Biochemist: The target is a DUF6894 family protein from Devosia, possibly just one domain: MSVFYFDVVQNGDLEIDHVGIECRNIEHAQAEAQRAAMEMAMELGASELVLKIVVADQNYRQVLWLTIMIASGEIQPLAETRH

The starting binder is a nanobody, numbered sequentially along its chain: QVQLVESGGGSVQAGGSLRLSCAASGNTSSIYILGWFRQAPGKEREGVAALRTRIGVTYYADSVKGRFTVSLDNAKNTVYLQMNSLKPEDTALYYCAASTNRRWFGPLIEERYNYWGQGTQVTVSA

Predicted structure:
Amino acid sequence: MSVFYFDVVQNGDLEIDHVGIECRNIEHAQAEAQRAAMEMAMELGASELVLKIVVADQNYRQVLWLTIMIASGEIQPLAETRH
Amino acid sequence: QVQLVESGGGSVQAGGSLRLSCAASGNTSSIYILGWFRQAPGKEREGVAALRTRIGVTYYADSVKGRFTVSLDNAKNTVYLQMNSLKPEDTALYYCAASTNRRWFGPLIEERYNYWGQGTQVTVSA
Repeated sequence: MSVFYFDVVQNGDLEIDHVGIECRNIEHAQAEAQRAAMEMAMELGASELVLKIVVADQNYRQVLWLTIMIASGEIQPLAETRH
Repeated sequence: QVQLVESGGGSVQAGGSLRLSCAASGNTSSIYILGWFRQAPGKEREGVAALRTRIGVTYYADSVKGRFTVSLDNAKNTVYLQMNSLKPEDTALYYCAASTNRRWFGPLIEERYNYWGQGTQVTVSA
């Protein structure tokens, strides 16, 4: 078990994790980042979303990151071609 | 400001059930997570269950999975903890807590919560 820190960048805004979470290993920390990213996407519901999670170990060394991007756009209707 | 008031504690024999309630008042629309914590005599307070208010996702400590259920009644601004198959080791003072921050990580970590109730006692006899 060791403590990992999960910093979040949401649309360019950084939120630093000052508390951390005990995880069994780096694979467990990666699974936590993946779970949280999916929950972020569900809750935020944004048509445009850029998330980055940066995971640091107990020595504050960055050890992995994960990014989710959601983007959408309307496809313009074809010009009125009906008769 | 958020206020939290727990109720429903009491004494029950092992194998029994109790339902705890926590009524939230004040600026309840700012709450992102509602959680239940417990502190047994001589132990540190530990997270039991939590619920994200906006998407309904729930979290449970391994020690209570399959026995406890957290739920939210949005109309009453009340979170419940249904405790089934109670064991003597479930004896503790149970606290309701709320976070007005999203706290994407560690929903069972007490440092993520900024509002707390006063607690309600649960005693499970053998």

How does it sit?

Structural biologist: All structures and outcomes here are predicted, not measured. CDR3 puts Trp104 and Phe105 against a largely hydrophobic patch formed by the target's strands and helical surface. Around it, the binder's Arg52, Arg102 and Arg112 form salt bridges with the target's Glu39, Glu43 and Asp17, respectively. This is our first baseline.

Biochemist: Are p.Arg52Ile, p.Arg54Met and p.Trp104Lys together neutral for binding?

Structural biologist: No, they are predicted to be very detrimental, and the binder cannot be placed reliably. Position 52 gives up the charge that pairs with the target's Glu39, and position 54, beside Glu43, also turns neutral. Lysine replaces a broad ring lying against the target's Val8, Met40, Glu43 and Leu44, a probably poor trade on such a greasy surface.

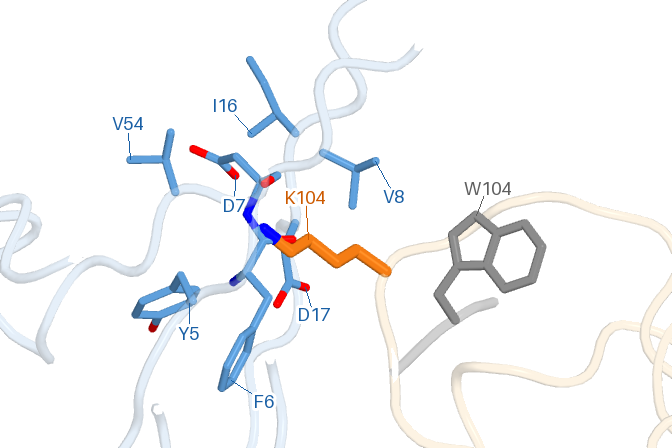
The p.Trp104Lys variant is overlaid on the baseline pose near target Phe6, Val8 and Asp17, with the old side chain gray, the new one orange and target residues blue. These views use one predicted model apiece and draw its polar contacts as dashes; the text follows the consensus of the predictions, so the two can differ.

Biochemist: Do p.Arg52Asp, p.Arg102Gln and p.Gly106Glu give the target a stronger partner?

Structural biologist: No, a much weaker one is predicted, with no dependable pose. The arginines that pair with the target's Glu39 and Glu43 are gone, and position 106 only grazes its Ile21 in the baseline. Adding carboxylates opposite an acidic surface plausibly causes repulsion.

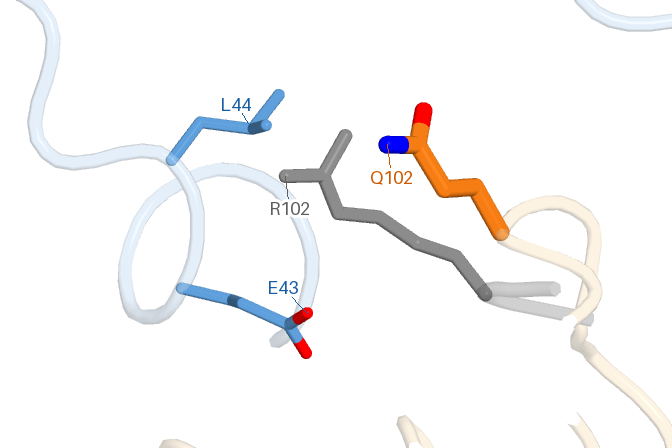
The p.Arg102Gln variant is overlaid on the baseline pose beside target Glu43 and Leu44.

Biochemist: With p.Val57Tyr, p.Tyr59Ser and p.Trp104Ile, does the binder hold on as well?

Structural biologist: No, far less well in the prediction, and its placement is uncertain. In CDR2, Val57 merely brushes the target's Glu39, while Tyr59 lies against it and forms a hydrogen bond that serine may be too short to make. Isoleucine keeps position 104 hydrophobic but offers less surface than tryptophan.

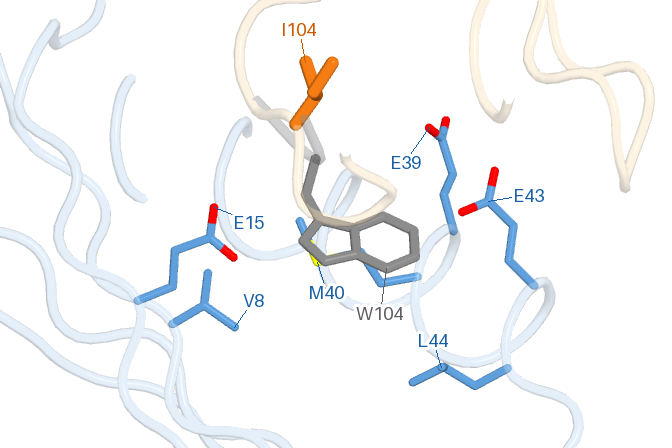
The p.Trp104Ile replacement is shown with target Val8, Met40, Glu43 and Leu44.

Biochemist: Is the combination of p.Arg52Tyr, p.Phe105Gly and p.Ile109Lys neutral?

Structural biologist: No, it is predicted to be highly detrimental, with no clear docking arrangement. The binder's Phe105 nestles among the target's Phe6, Val8, Ile21, Ala33, Ala36, Met40 and Ile53, and glycine would leave that pocket empty. The design also removes Arg52's salt bridge and puts a charge where Ile109 meets the target's Ile21.

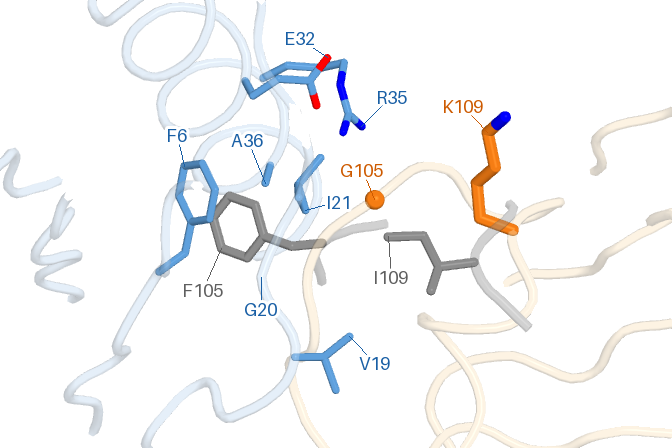
The p.Phe105Gly and p.Ile109Lys replacements are shown with target Phe6, Val19, Ile21 and Ala36.

Biochemist: Do p.Ile33Leu, p.Arg54Ile and p.Ile55Thr make a stronger partner?

Structural biologist: Yes, a stronger one is predicted, and it becomes the baseline. Ile54 rests against the target's Glu43 as arginine did, so that contact seems not to need a charge. Thr55 keeps the target's Met42 and Glu43 but lets go of Glu39, and Leu33 in CDR1 makes no lasting contact. The binder also loses Arg52's bridge to Glu39 and Arg112's contact with Val19, so the contacts don't explain the gain.

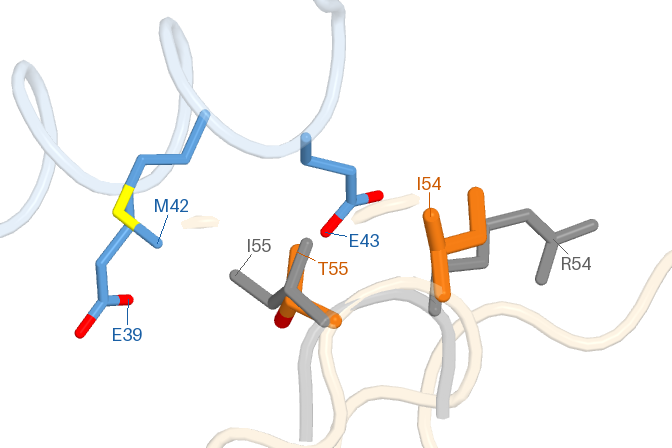
The p.Ile55Thr and p.Arg54Ile replacements are shown with target Glu39, Met42 and Glu43.

Biochemist: Does it hold on as well with p.Tyr32Phe, p.Phe105Gln and p.Arg112Phe?

Structural biologist: No, its predicted hold is much weaker and its position unresolved. Glutamine brings a polar amide to the hydrophobic pocket, which probably suits it poorly. Phenylalanine at 112 cannot keep the salt bridge to the target's Asp17. The binder's Tyr32 only skims the target's Glu43.

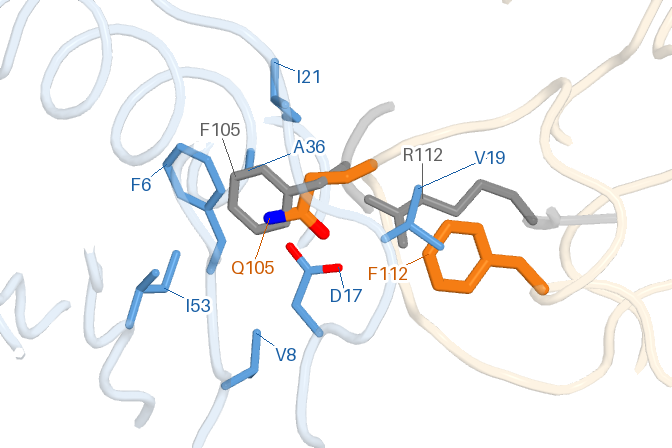
The p.Phe105Gln and p.Arg112Phe replacements are shown with target Phe6, Val8, Asp17 and Ile21.

Biochemist: Are p.Val57Tyr, p.Arg102Glu and p.Arg103Phe neutral?

Structural biologist: No, they are computed to be very detrimental, and no trustworthy complex emerges. In this baseline, Arg102 pairs with the target's Glu43 and Arg103 with its Glu15. Reversing one charge and erasing the other probably hurts, while extra bulk at the peripheral position 57 is hard to judge.

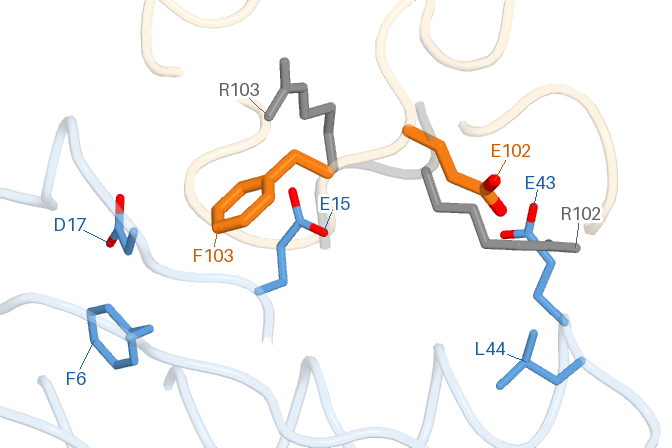
The p.Arg102Glu and p.Arg103Phe replacements are shown with target Glu15, Glu43 and Leu44.

Biochemist: Does the target get a stronger partner from p.Asn101Arg, p.Gly106Arg and p.Ile109Ser?

Structural biologist: Yes, the prediction is for a stronger one, and all three carry into the baseline. Where glycine hardly reached the target's Ile21, Arg106 lies along its Val19 and Ile21 and forms a salt bridge with Asp17. Arginine suits such a spot, with a hydrocarbon stem and a charged tip. Meanwhile, the binder's Arg112 releases Asp17, Glu111 leaves Val19, and Ser109 loses isoleucine's faint contacts. Position 101 stays without a steady partner. Arg106 is a plausible source of the gain, but no design isolates it.

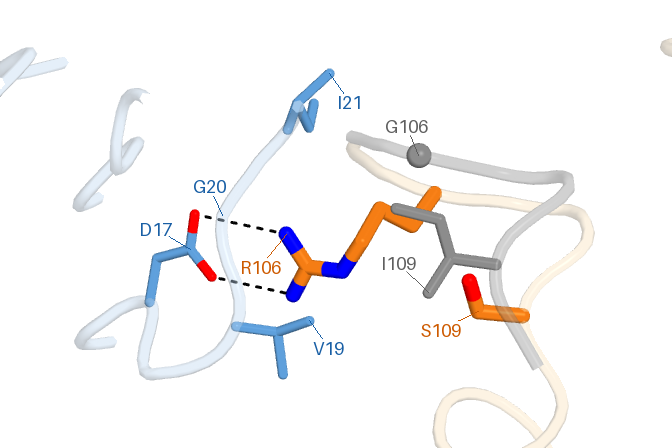
The p.Gly106Arg and p.Ile109Ser replacements are shown with target Asp17, Val19, Gly20 and Ile21.

Biochemist: Does the binder hold on as well with p.Arg102Lys, p.Arg106Lys and p.Arg112Ser?

Structural biologist: No, the modelled hold is far poorer, without a credible pose. These arginines pair with the target's Glu43, Asp17 and now Glu15, respectively. Lysine keeps the charge but lacks arginine's reach and flat, hydrogen-bonding head. That may matter, though losing the charge at 112 could also be responsible.

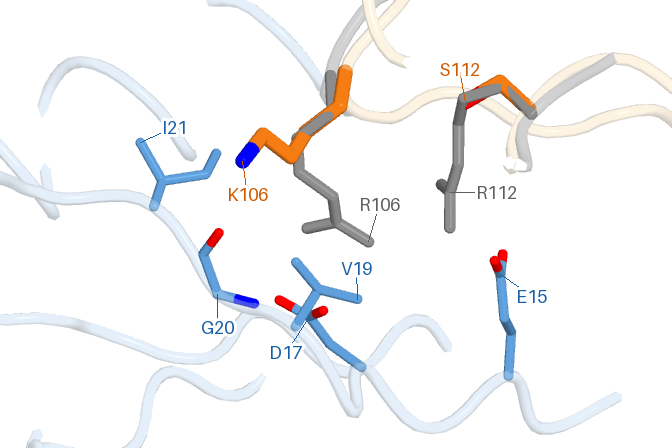
The variant with p.Arg106Lys and p.Arg112Ser is overlaid on the baseline pose near target Glu15, Asp17, Val19 and Ile21.

Biochemist: Is a design with p.Tyr59Gln, p.Phe105Arg and p.Arg112Asn neutral for binding?

Structural biologist: No, the predicted harm is large, and the docking is unreliable. Arginine at 105 would bury a charge in the hydrophobic pocket, which is usually costly. The design also sheds the ring lying against the target's Glu39 and the charge pairing with its Glu15.

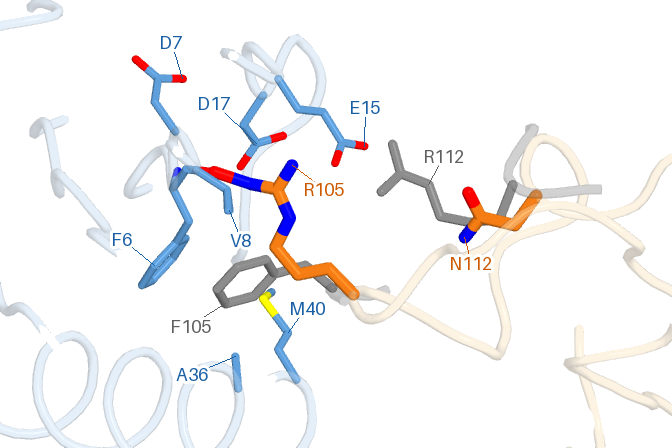
The p.Phe105Arg and p.Arg112Asn replacements are shown with target Phe6, Val8, Glu15 and Asp17.

Biochemist: Would p.Thr55Ser, p.Val57Tyr and p.Trp104His make a stronger partner?

Structural biologist: No, a far weaker one is expected, with no convincing placement. Here Trp104 covers the target's Met40, Glu43 and Leu44, and its backbone hydrogen-bonds to the target's Arg35. Histidine could keep a backbone bond, but its smaller, more polar ring probably covers less. In CDR2, position 55 loses a methyl near the target's Met42, and 57 gains bulk nearby.

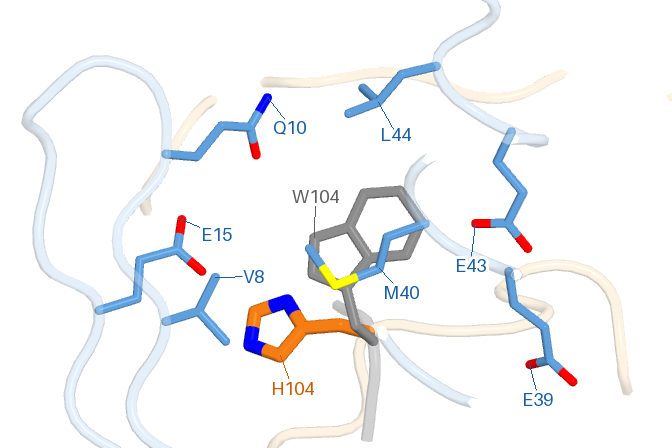
The p.Trp104His replacement is shown with target Val8, Met40, Glu43 and Leu44.

Biochemist: Does the hold survive p.Arg102Ser, p.Phe105Tyr and p.Arg112Gln?

Structural biologist: No, it is predicted to weaken sharply, leaving the pose in doubt. Tyrosine adds just a hydroxyl, but the pocket may have neither room nor a partner for it. The charges facing the target's Glu43 and Glu15 also vanish, so the ring can't take all the blame.

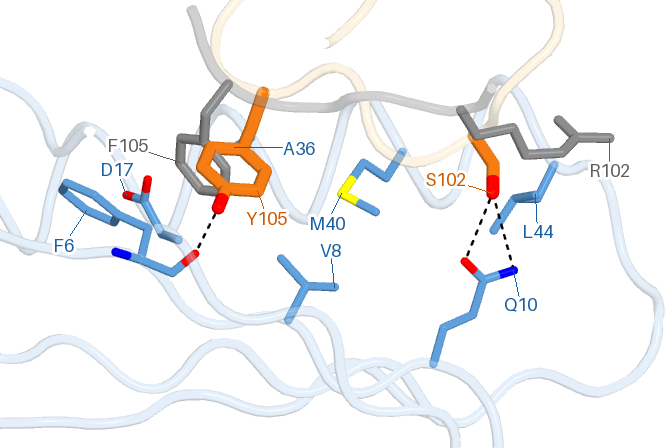
The p.Phe105Tyr and p.Arg102Ser replacements are shown with target Phe6, Val8, Met40 and Leu44.

Biochemist: Are p.Tyr32Met, p.Arg102Leu and p.Arg103Tyr neutral?

Structural biologist: No, they are modelled as strongly detrimental, with no settled binding mode. Leucine might mimic the contact Arg102 makes with the target's Leu44, but neither it nor Tyr103 can form a salt bridge to Glu43 or Glu15. Position 32 has little contact to lose.

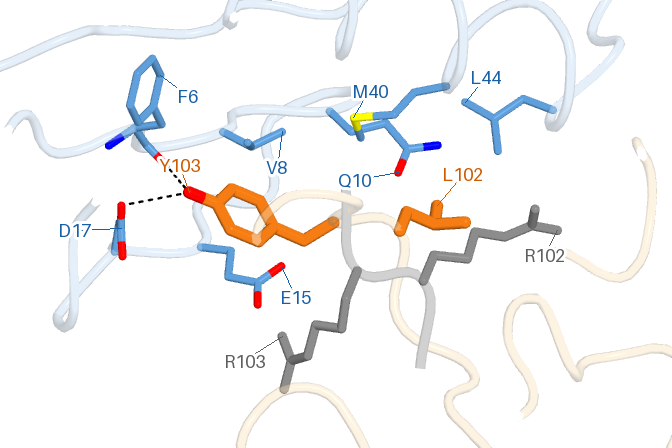
The p.Arg102Leu and p.Arg103Tyr replacements are shown with target Glu15, Met40 and Leu44.

Biochemist: Do p.Arg52Gly, p.Arg102Gly and p.Phe105Ile yield a stronger partner?

Structural biologist: No, a much weaker one is predicted, and it cannot be positioned with confidence. In this baseline both arginines pair with the target's Glu43, and glycines offer it no countercharge. Isoleucine is hydrophobic, but its branched shape may fill the pocket less well than a flat ring.

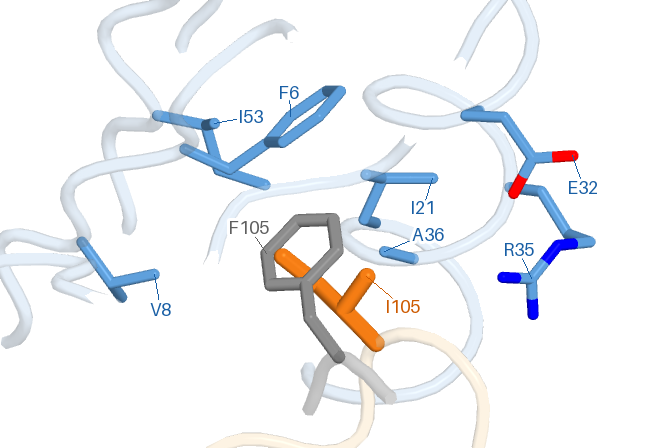
The p.Phe105Ile replacement is shown with target Phe6, Val8, Ile21, Ala36 and Ile53.

Biochemist: With p.Ser30Arg, p.Leu34Met and p.Pro107Ile, does it hold on as well?

Structural biologist: Yes, and even better in the prediction, so this becomes the baseline. Neither the two CDR1 positions nor 107 in CDR3 touches the target consistently, before or after, so contacts give no explanation. Altered loop shape or added positive charge might contribute, but that is conjecture.

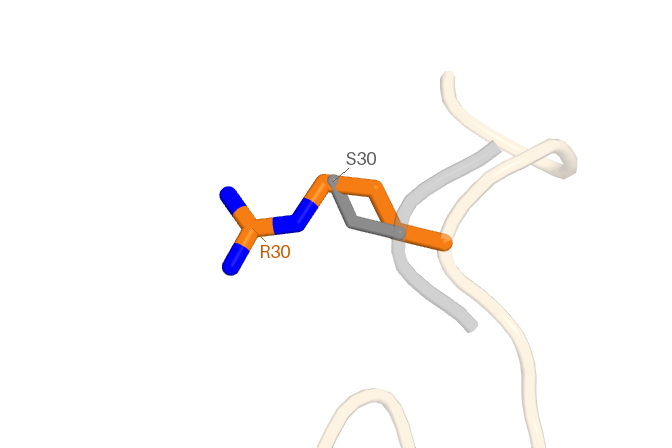
The p.Ser30Arg replacement is shown, with no target residue close enough to draw.

Biochemist: Are p.Val57Leu, p.Tyr59Ser and p.Phe105Tyr neutral?

Structural biologist: No, they are predicted to be very detrimental, with no reliable fit. Tyrosine at 105 fares poorly again, now with the arginines intact. But the design also removes the ring that lies against and hydrogen-bonds to the target's Glu39, and enlarges the lightly engaged position 57, so the cause remains ambiguous.

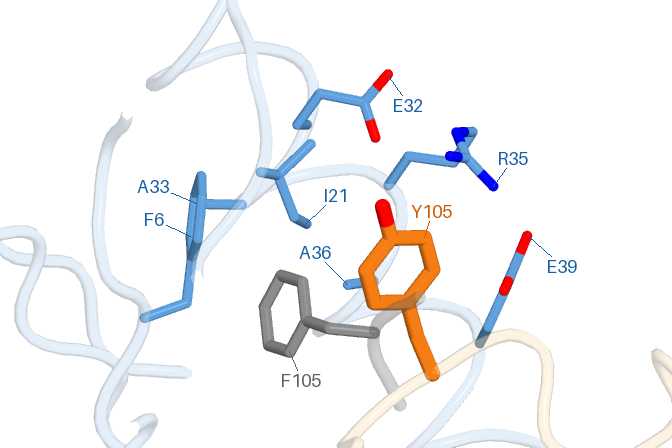
The p.Phe105Tyr replacement is shown with target Phe6, Ile21, Ala33 and Ala36.

Biochemist: Which design is best overall?

Structural biologist: The one combining p.Ser30Arg, p.Ile33Leu, p.Leu34Met, p.Arg54Ile, p.Ile55Thr, p.Asn101Arg, p.Gly106Arg, p.Pro107Ile and p.Ile109Ser. It is predicted to bind far better than the start, through a confidently modelled interface.

Its sequence is: QVQLVESGGGSVQAGGSLRLSCAASGNTSRIYLMGWFRQAPGKEREGVAALRTITGVTYYADSVKGRFTVSLDNAKNTVYLQMNSLKPEDTALYYCAASTRRRWFRILSEERYNYWGQGTQVTVSA

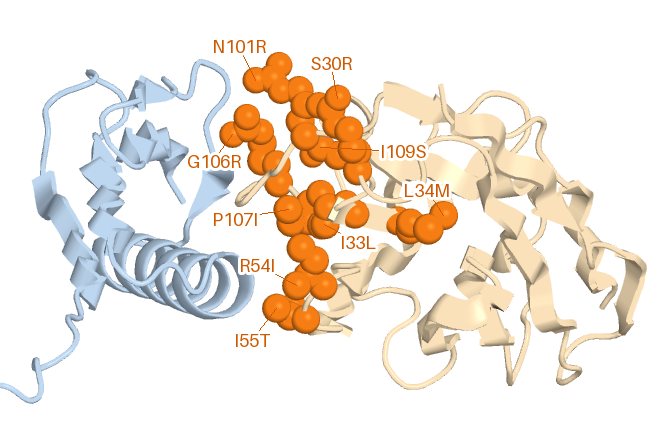
The whole final complex is shown with the target pale blue, the binder pale orange and side chains that differ from the start as orange spheres.

Biochemist: What does this target want from a binder?

Structural biologist: The predictions favor an aromatic center ringed by positive charge. The binder's Phe105 fills the pocket around the target's Phe6, Val8, Ile21 and Ala36, while Trp104 covers its Met40 and Leu44. Arginines at 52 and 102 meet the target's Glu43, Arg103 meets Glu15, and Arg106 reaches Asp17 across Val19 and Ile21. In CDR2, Tyr59 hydrogen-bonds to the target's Glu39, and uncharged Ile54 and Thr55 suffice against the helix.

The predictions argue against shrinking or adding polarity to positions 104 and 105, replacing Tyr59, stripping those arginines, or facing the target's acids with more acid. Since every design changes several residues together, these preferences are inferred from combinations.